Engineer: The target is the bacterial endoribonuclease YoeB: MGFRLVFSKQALKDARKLEQASLDRKAKKLLKILSENPFQNPPPYETLVGDLTGKYSRRINIHHRLVYKVLEEESTVIVFRMWTHYE

The starting antibody Fv, numbered sequentially along each chain, is: VH: QVQLVQSGAEVKKPGSSVKVSCKASGYTFNAGPISWVRQAPGQGLEYLGYIDPGLGNTNYNDKFKGRVTITADKSTSTAYMELSSLRSEDTAVYYCARTFVTPSGESTDVWGQGTMVTVSS VL: DVVMTQSPLSLPVTLGQPASISCRSSQSLQLLEGLNLNYWFQQRPGQSPRRLIYKASNRDSGVPDRFSGSGSGTDFTLKISRVEAEDVGVYYCMQLVEFPRTFGQGTKLEIK

Computed backbone of the complex, before any changes:
């Protein structure tokens, strides 16, 4: 049992950027957590608001966040971004 | 082969509670969420909420203002929906349903046969 | 909550003829290019609902190929290419983009 990960085109590009910069280890760890239990805490996650209501964020490092939505009723996580600037 | 079998019809007084069961057979109980939907006579479908029995996560439609509780018993492969402080407008057929998604992304759903709950004085 | 509006609400159809049901959402159901969280259900008289279409255009296993779904964003359509007697019932569209999931009012399909 687990969650299927679906990536946006931009998230796939973000993943390649992280790998090229040797920053991908934390991202891979977080993706494994999402596939098993997207609500696992720790590590912490933030519930997003405003235009991003219904989405979540987990910190990859001081500059980048993993942004995603959980479709619990279909056991699916949609990954939107993982190369985002510090907020 | 995969089935959801619900408990029988119930007649309840206003102010009481009802607990409807939904027994899963044929596949793993922990394979994803079980949802609850109701349908008042002659009306459309209304969503109550779900439980993920593997994770224990629940979510409820705020419309019911905390009157609904959804639980699961892994040892008997059974989910339960309890609705408290019953009113006459809670008279409806209550369904449990489950979605199964394969690794390739193919999706199927299964519905229980429905449980009629009648609330009358 | 996302409001789902179906048209028509009553749909009499001659056997063997096509039928078309439209559904409009108050918000976009598109999460990604090509990914729209619109779903279609059939409820035959006296039976539980049955899902026909998931994610706008995918038929569930065992659903006849005369059923097809299409649309994106806020506008979605269920089509039946040739209506059969067993297709009598109420059809519901649904969204899964925002909790709680919500259904349209239903379209009653009947043979005239």
């Amino acid at each position: 049992m687990g969650f299927r990960l679906v990536f946006s085109k931009q998230a796939l590009k973000d993943a390649r950027k992280l790998e090229q910069a040797s920053l991908d280890r934390k991202a891979k760890k977080l993706l494994k957590i999402l596939s098993e239990n997207p609500f696992q805490n720790p590590p912490p996650y933030e519930t997003l608001v405003g235009d991003l209501t219904g989405k979540y964020s987990r910190r990859i490092n001081i500059h980048h966040r993993l942004v995603y939505k959980v479709l619990e009723e279909e056991s699916t996580v949609i990954v939107f971004r993982m190369w985002t600037h510090y907020e | 082969q995969v089935q959801l079998v619900q408990s029988g019809a119930e007649v309840k007084k206003p102010g009481s509670s009802v607990k409807v069961s939904c027994k899963a057979s044929g596949y793993t109980f922990n394979a994803g969420p079980i949802s609850w939907v109701r349908q008042a006579p002659g009306q459309g479908l209304e969503y109550l909420g779900y439980i993920d029995p593997g994770l224990g996560n629940t979510n409820y439609n705020d419309k019911f203002k905390g009157r609904v509780t959804i639980t699961a018993d892994k040892s008997t492969s059974t989910a339960y929906m309890e609705l408290s402080s019953l009113r006459s407008e809670d008279t409806a057929v209550y369904y449990c349903a489950r979605t199964f998604v394969t690794p390739s992304g193919e999706s199927t759903d299964v519905w229980g046969q429905g449980t009629m709950v009648t609330v009358s004085s | 909550d996302v409001v789902m509006t179906q048209s028509p609400l009553s749909l009499p159809v001659t056997l063997g003829q096509p039928a078309s049901i439209s559904c409009r959402s108050s918000q976009s159901l598109q999460l990604l290019e090509g990914l729209n969280l619109n779903y279609w259900f059939q409820q035959r008289p006296g039976q539980s609902p049955r899902r026909l279409i998931y994610k706008a255009s995918n038929r569930d296993s065992g659903v006849p190929d005369r059923f097809s779904g299409s649309g994106s964003g806020t506008d979605f359509t269920l089509k039946i290419s040739r209506v059969e007697a067993e297709d009598v019932g109420v059809y519901y569209c649904m969204q899964l983009v925002e909790f709680p999931r919500t259904f349209g009012q239903g379209t009653k399909l009947e043979i005239k």

Analyst: All structures and binding outcomes here are computed predictions, not measurements.

Engineer: What would you anticipate from VH P33D with VL L31P?

Analyst: A large decline in predicted binding. In the parent sequence, VH P33 rests against target E73, and VL L31 against target K69 and L71. The candidate has no reliable pose, so its contacts are unknown. Aspartate could repel the glutamate and proline could distort CDR-L1, but their effects can't be separated.

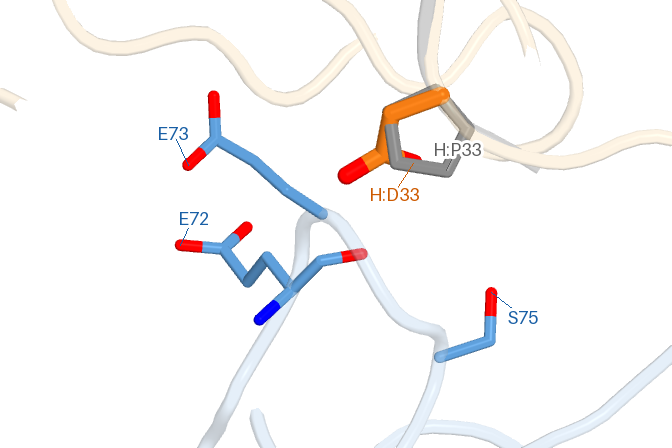
VH P33D overlaid on the parent's pose near target E72, E73 and S75, with the old side chain gray, the new one orange and target residues blue. Dashes in these pictures mark polar contacts in a single prediction; the text follows the consensus of the predictions, so the two can differ.

Engineer: Does VL L31F alone weaken or strengthen binding?

Analyst: It weakens predicted binding sharply, and no convincing complex emerges. Phenylalanine is still hydrophobic, so the spot beside target K69 and L71 probably depends on leucine's size and shape.

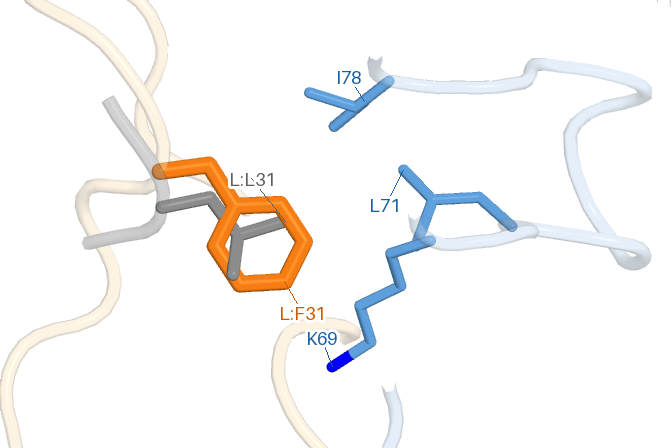
VL L31F beside target K69, L71 and I78.

Engineer: How would you categorise VH D109Q with VL V97L?

Analyst: Affinity-neutral in the prediction, so neither swap is kept. VH 109 has no stable target contact either way. VL 97 hydrogen-bonds to target K69 through its backbone, which leucine preserves. Nearby, VH S107 gains a hydrogen bond to target E74, and VL L96 trades target E74 for L71, without net benefit.

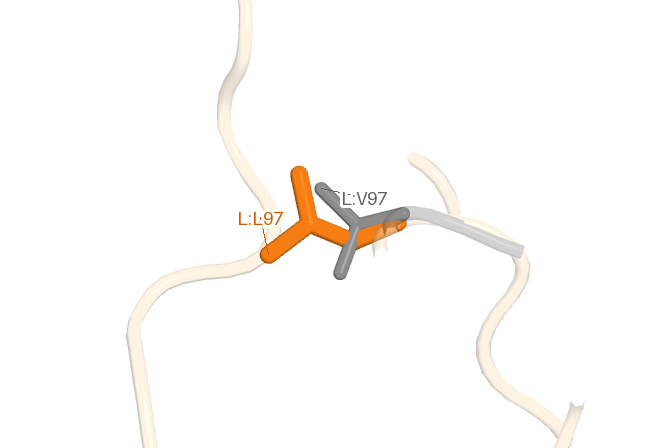
VL V97L, with no target residue close enough to draw.

Engineer: How does VH T28N/D109N compare with the parent sequence?

Analyst: It is expected to match it, and the parent stays. Neither position, in CDR-H1 and CDR-H3 respectively, steadily engages the target before or after.

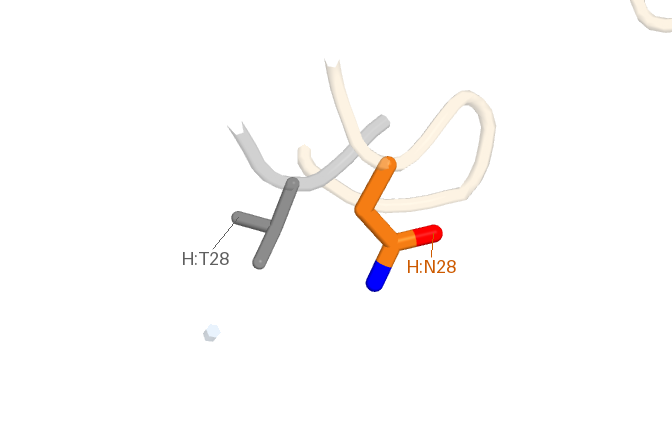
VH T28N, with no target residue in drawing range.

Engineer: Characterise the outcome of VL L31D/L96K.

Analyst: Severely impaired binding is predicted, with no dependable pose. VL L31 originally contacts target K69 and L71, and VL L96 lies against target E73 and E74. The new charges look complementary, but seemingly can't replace the leucine packing at one or both sites.

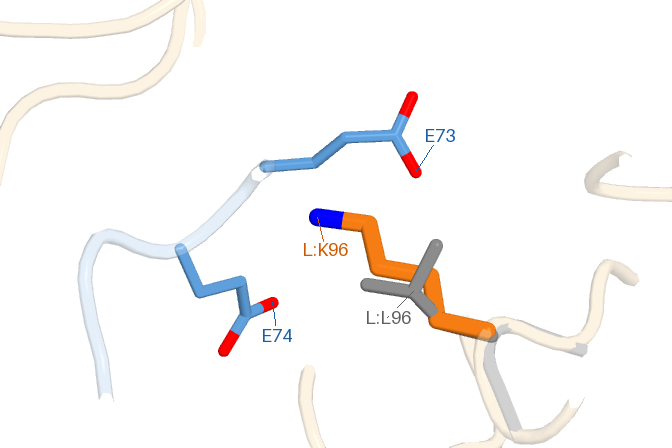
VL L96K overlaid on the parent's pose beside target E73 and E74.

Engineer: Is VH G105Y a gain or a loss?

Analyst: A predicted loss. This CDR-H3 glycine grazes target R4, while tyrosine finds no lasting contact. VH Y50 also loses its hydrogen bond to target E72, and VH L55 its contact with target N37. The loop may need glycine's flexibility or small size.

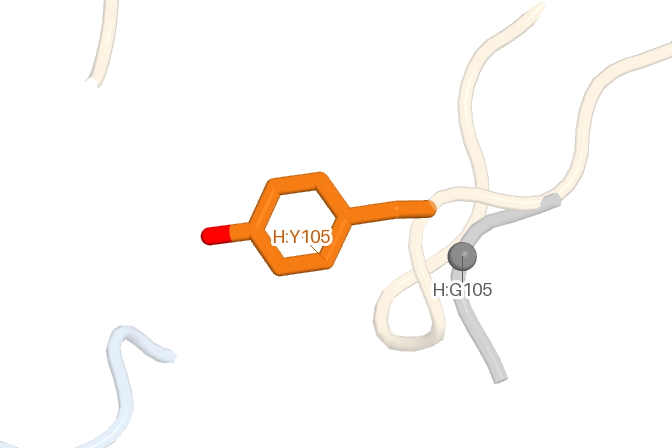
VH G105Y, with the old binder overlaid on the new pose and no target residue near enough to draw.

Engineer: What would you expect from VH T99Q?

Analyst: Essentially no change in computed binding. Threonine skims target E73, and the longer glutamine settles against target E74. That contact brings no evident advantage, so threonine stays.

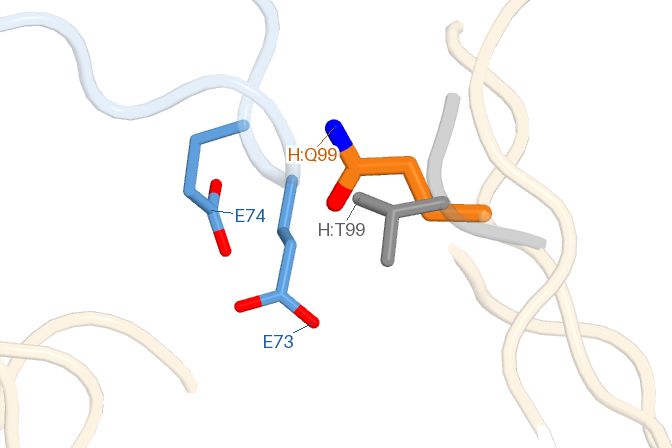
VH T99Q beside target E73 and E74.

Engineer: Does VH Y50V/P103A strengthen or weaken binding?

Analyst: It is predicted to weaken it greatly, leaving no trustworthy pose. VH Y50 hydrogen-bonds to target E72 and lies against both E72 and E73, whereas VH P103 only brushes target R4. Valine lacks tyrosine's reach and hydroxyl, making it the likelier cause, though neither swap is isolated.

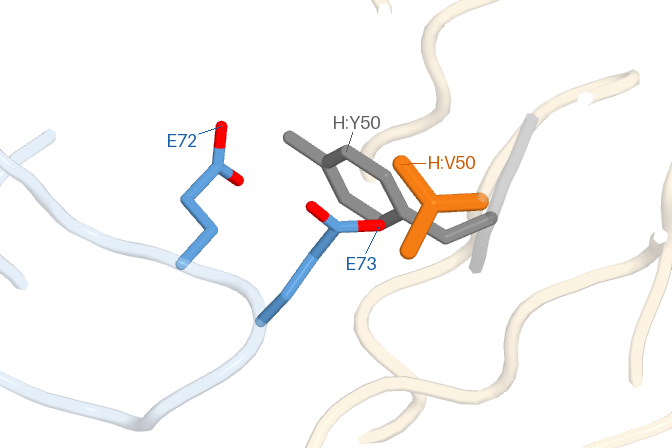
VH Y50V overlaid on the parent's pose near target E72 and E73.

Engineer: Categorise VH A31K with VL R101Q.

Analyst: Affinity-reducing, as modelled. VL R101 forms a salt bridge with target E73, which neutral glutamine hardly reaches. The VH lysine makes fuller contact with target M1 than alanine does, VH V101 gains a backbone hydrogen bond to target S75, and VH P103 meets target G2. The lost bridge plausibly outweighs these additions.

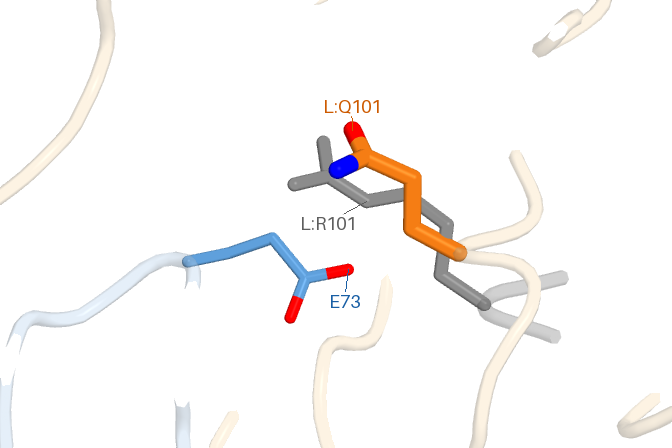
VL R101Q beside target E73.

Engineer: Evaluate VH N57R against the parent sequence.

Analyst: It is predicted to outperform it. The CDR-H2 asparagine only just reaches target F39 and E72. Arginine lies against both and forms a salt bridge with E72, so length and positive charge appear to suit this spot. Although VH P33 loses contact with target E73, this candidate becomes the parent sequence.

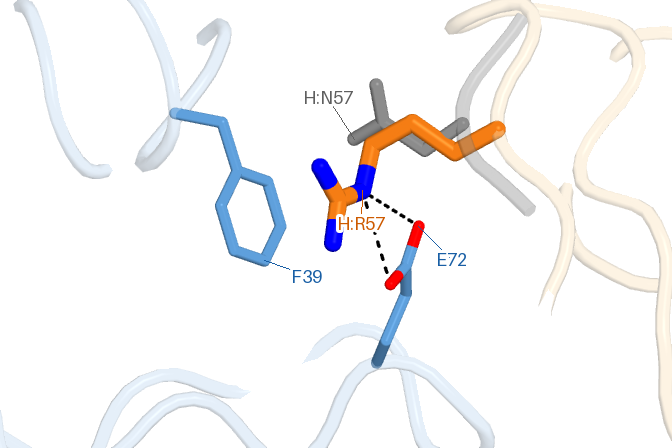
VH N57R beside target F39 and E72.

Engineer: What is the outcome of VH R57Q with VL L31H?

Analyst: Heavily impaired binding in the prediction, with no credible pose. Glutamine can't keep arginine's salt bridge to target E72, and histidine puts a polar ring where leucine meets target K69 and L71. Both may matter, but the result resembles the other candidates that replace VL L31.

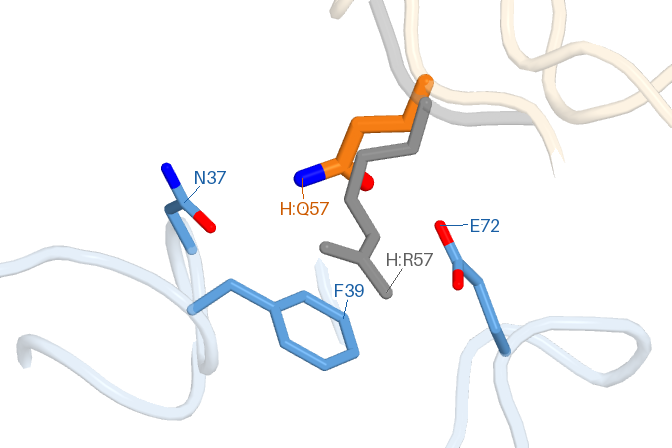
VH R57Q overlaid on the parent's pose near target N37, F39 and E72.

Engineer: Is VH Y50K with VL V97Y a gain or a loss?

Analyst: A loss, by the prediction. Lysine forms salt bridges with target E72 and E73 in place of tyrosine's packing and hydrogen bond, while VL 97 keeps its backbone bond to target K69. VH T99 and VL L35 gain contacts, but VH Y47 loses its hydrogen bond to target E73 and VL L96 leaves target E74. Charge seems a poor substitute for the ring at VH 50, though the VL swap could contribute.

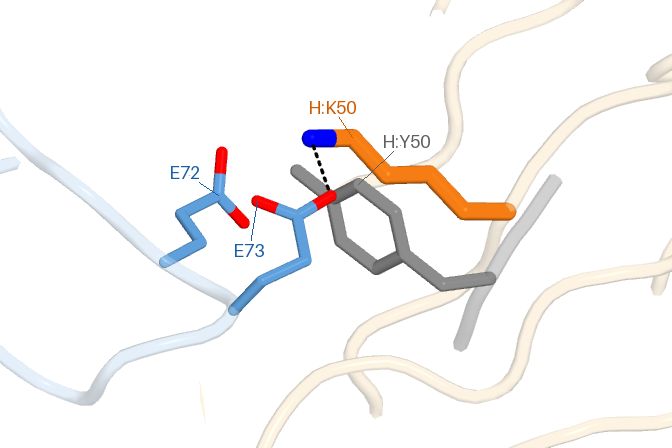
VH Y50K beside target E72 and E73.

Engineer: What do you anticipate from VH T108K with VL G34N?

Analyst: An improvement in predicted binding, and both swaps join the parent sequence. Neither position holds a steady target contact before or after, so direct contacts don't explain it. VH P33 returns to target E73 and VL L35 meets target I78, perhaps through loop adjustments that can't be assigned to either swap.

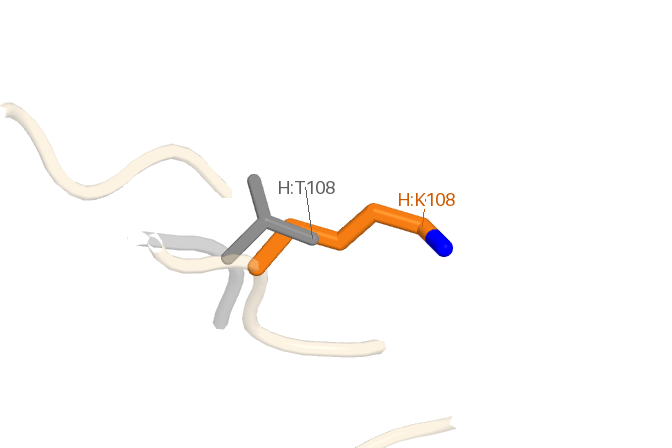
VH T108K, with no target residue close enough to show.

Engineer: Does VH V101D with VL Y39K weaken or strengthen binding?

Analyst: Neither; modelled binding is steady, and the parent stays. Aspartate turns a glancing contact with target R4 into a salt bridge, and lysine replaces tyrosine's packing against target E74 with another. The cost of stripping water from those charges may cancel their attraction.

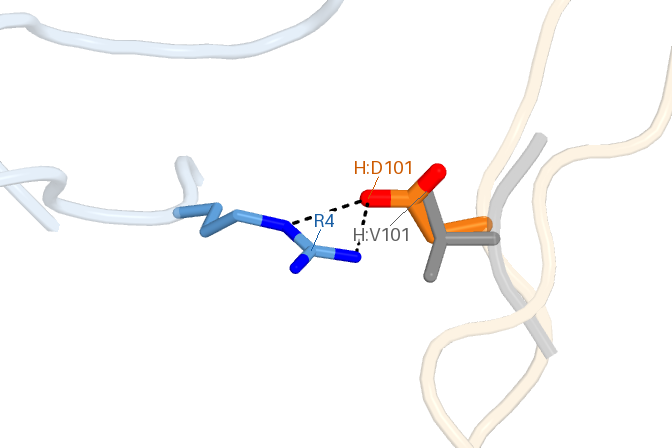
VH V101D beside target R4.

Engineer: Characterise VL L96V/R101F.

Analyst: Predicted binding is greatly impaired. The shorter valine loses leucine's contacts with target E73 and E74, and phenylalanine scarcely meets E73, where arginine has a salt bridge. VH Y50 and VL Y39 also lose packing against these glutamates. Together, the swaps appear to undo CDR-L3's hold on the acidic loop.

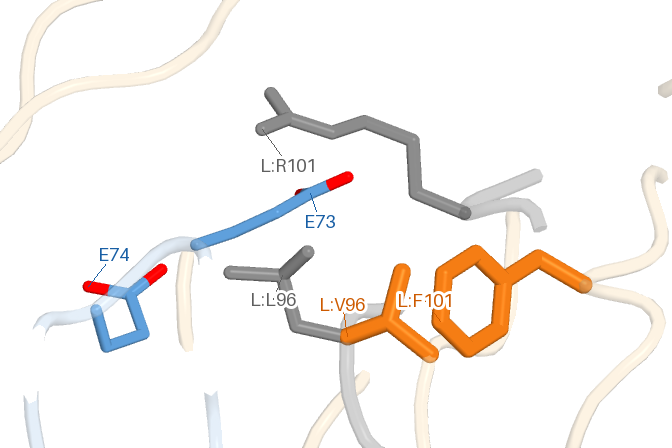
VL L96V/R101F beside target E73 and E74.

Engineer: Is VH P33D's position any different with valine: is VH P33V/D52N a gain or a loss?

Analyst: A predicted gain, and both swaps are kept. Valine contacts target E72 as well as the E73 that proline reaches. Asparagine replaces a negative charge close to target E72 with a hydrogen bond to it. Broader packing and relief of repulsion are both plausible, and their shares are unknown.

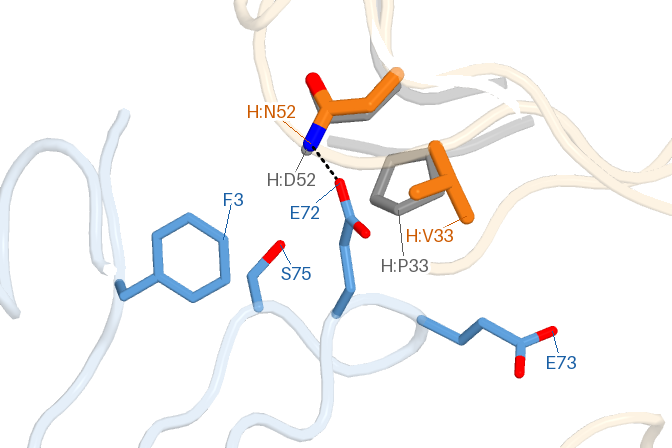
VH P33V/D52N among target F3, E72, E73 and S75.

Engineer: Which candidate is best overall?

Analyst: That one, carrying VH P33V/D52N/N57R/T108K and VL G34N. It has a confidently modelled interface and far better predicted binding than the start. Its sequence is: VH: QVQLVQSGAEVKKPGSSVKVSCKASGYTFNAGVISWVRQAPGQGLEYLGYINPGLGRTNYNDKFKGRVTITADKSTSTAYMELSSLRSEDTAVYYCARTFVTPSGESKDVWGQGTMVTVSS VL: DVVMTQSPLSLPVTLGQPASISCRSSQSLQLLENLNLNYWFQQRPGQSPRRLIYKASNRDSGVPDRFSGSGSGTDFTLKISRVEAEDVGVYYCMQLVEFPRTFGQGTKLEIK

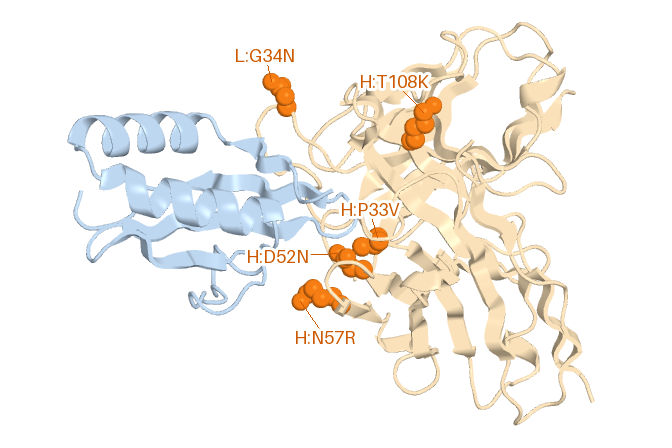
The whole final complex, with the target pale blue, the binder pale orange and side chains that differ from the start as orange spheres.

Engineer: What does this target want from a binder?

Analyst: The predictions favor surrounding its acidic loop, E72 to E74, with positive charge, hydrogen bonds and close packing. Arginines at VH 57 and VL 101 pair with target E72 and E73 respectively. VH Y47, Y50 and N52 and VL Y39 supply hydrogen bonds, while VH V33 and VL L96 add aliphatic contact.

They also favor leucines in CDR-L1: VL L31 against target K69 and L71, with VL L32, L35 and L37 covering the patch around target L71, I78 and F80. VL E33 pairs with target K9. VH K108 and VL N34 are supported only as a pair.

Avoid replacing VL L31, even with phenylalanine, or putting tyrosine at VH 105. Candidates that give up VH Y50, VL L96 or VL R101 also fare worse, though always alongside another swap. Keep acidic side chains away from the target's glutamates, and don't expect a new salt bridge to improve predicted binding when it costs existing packing.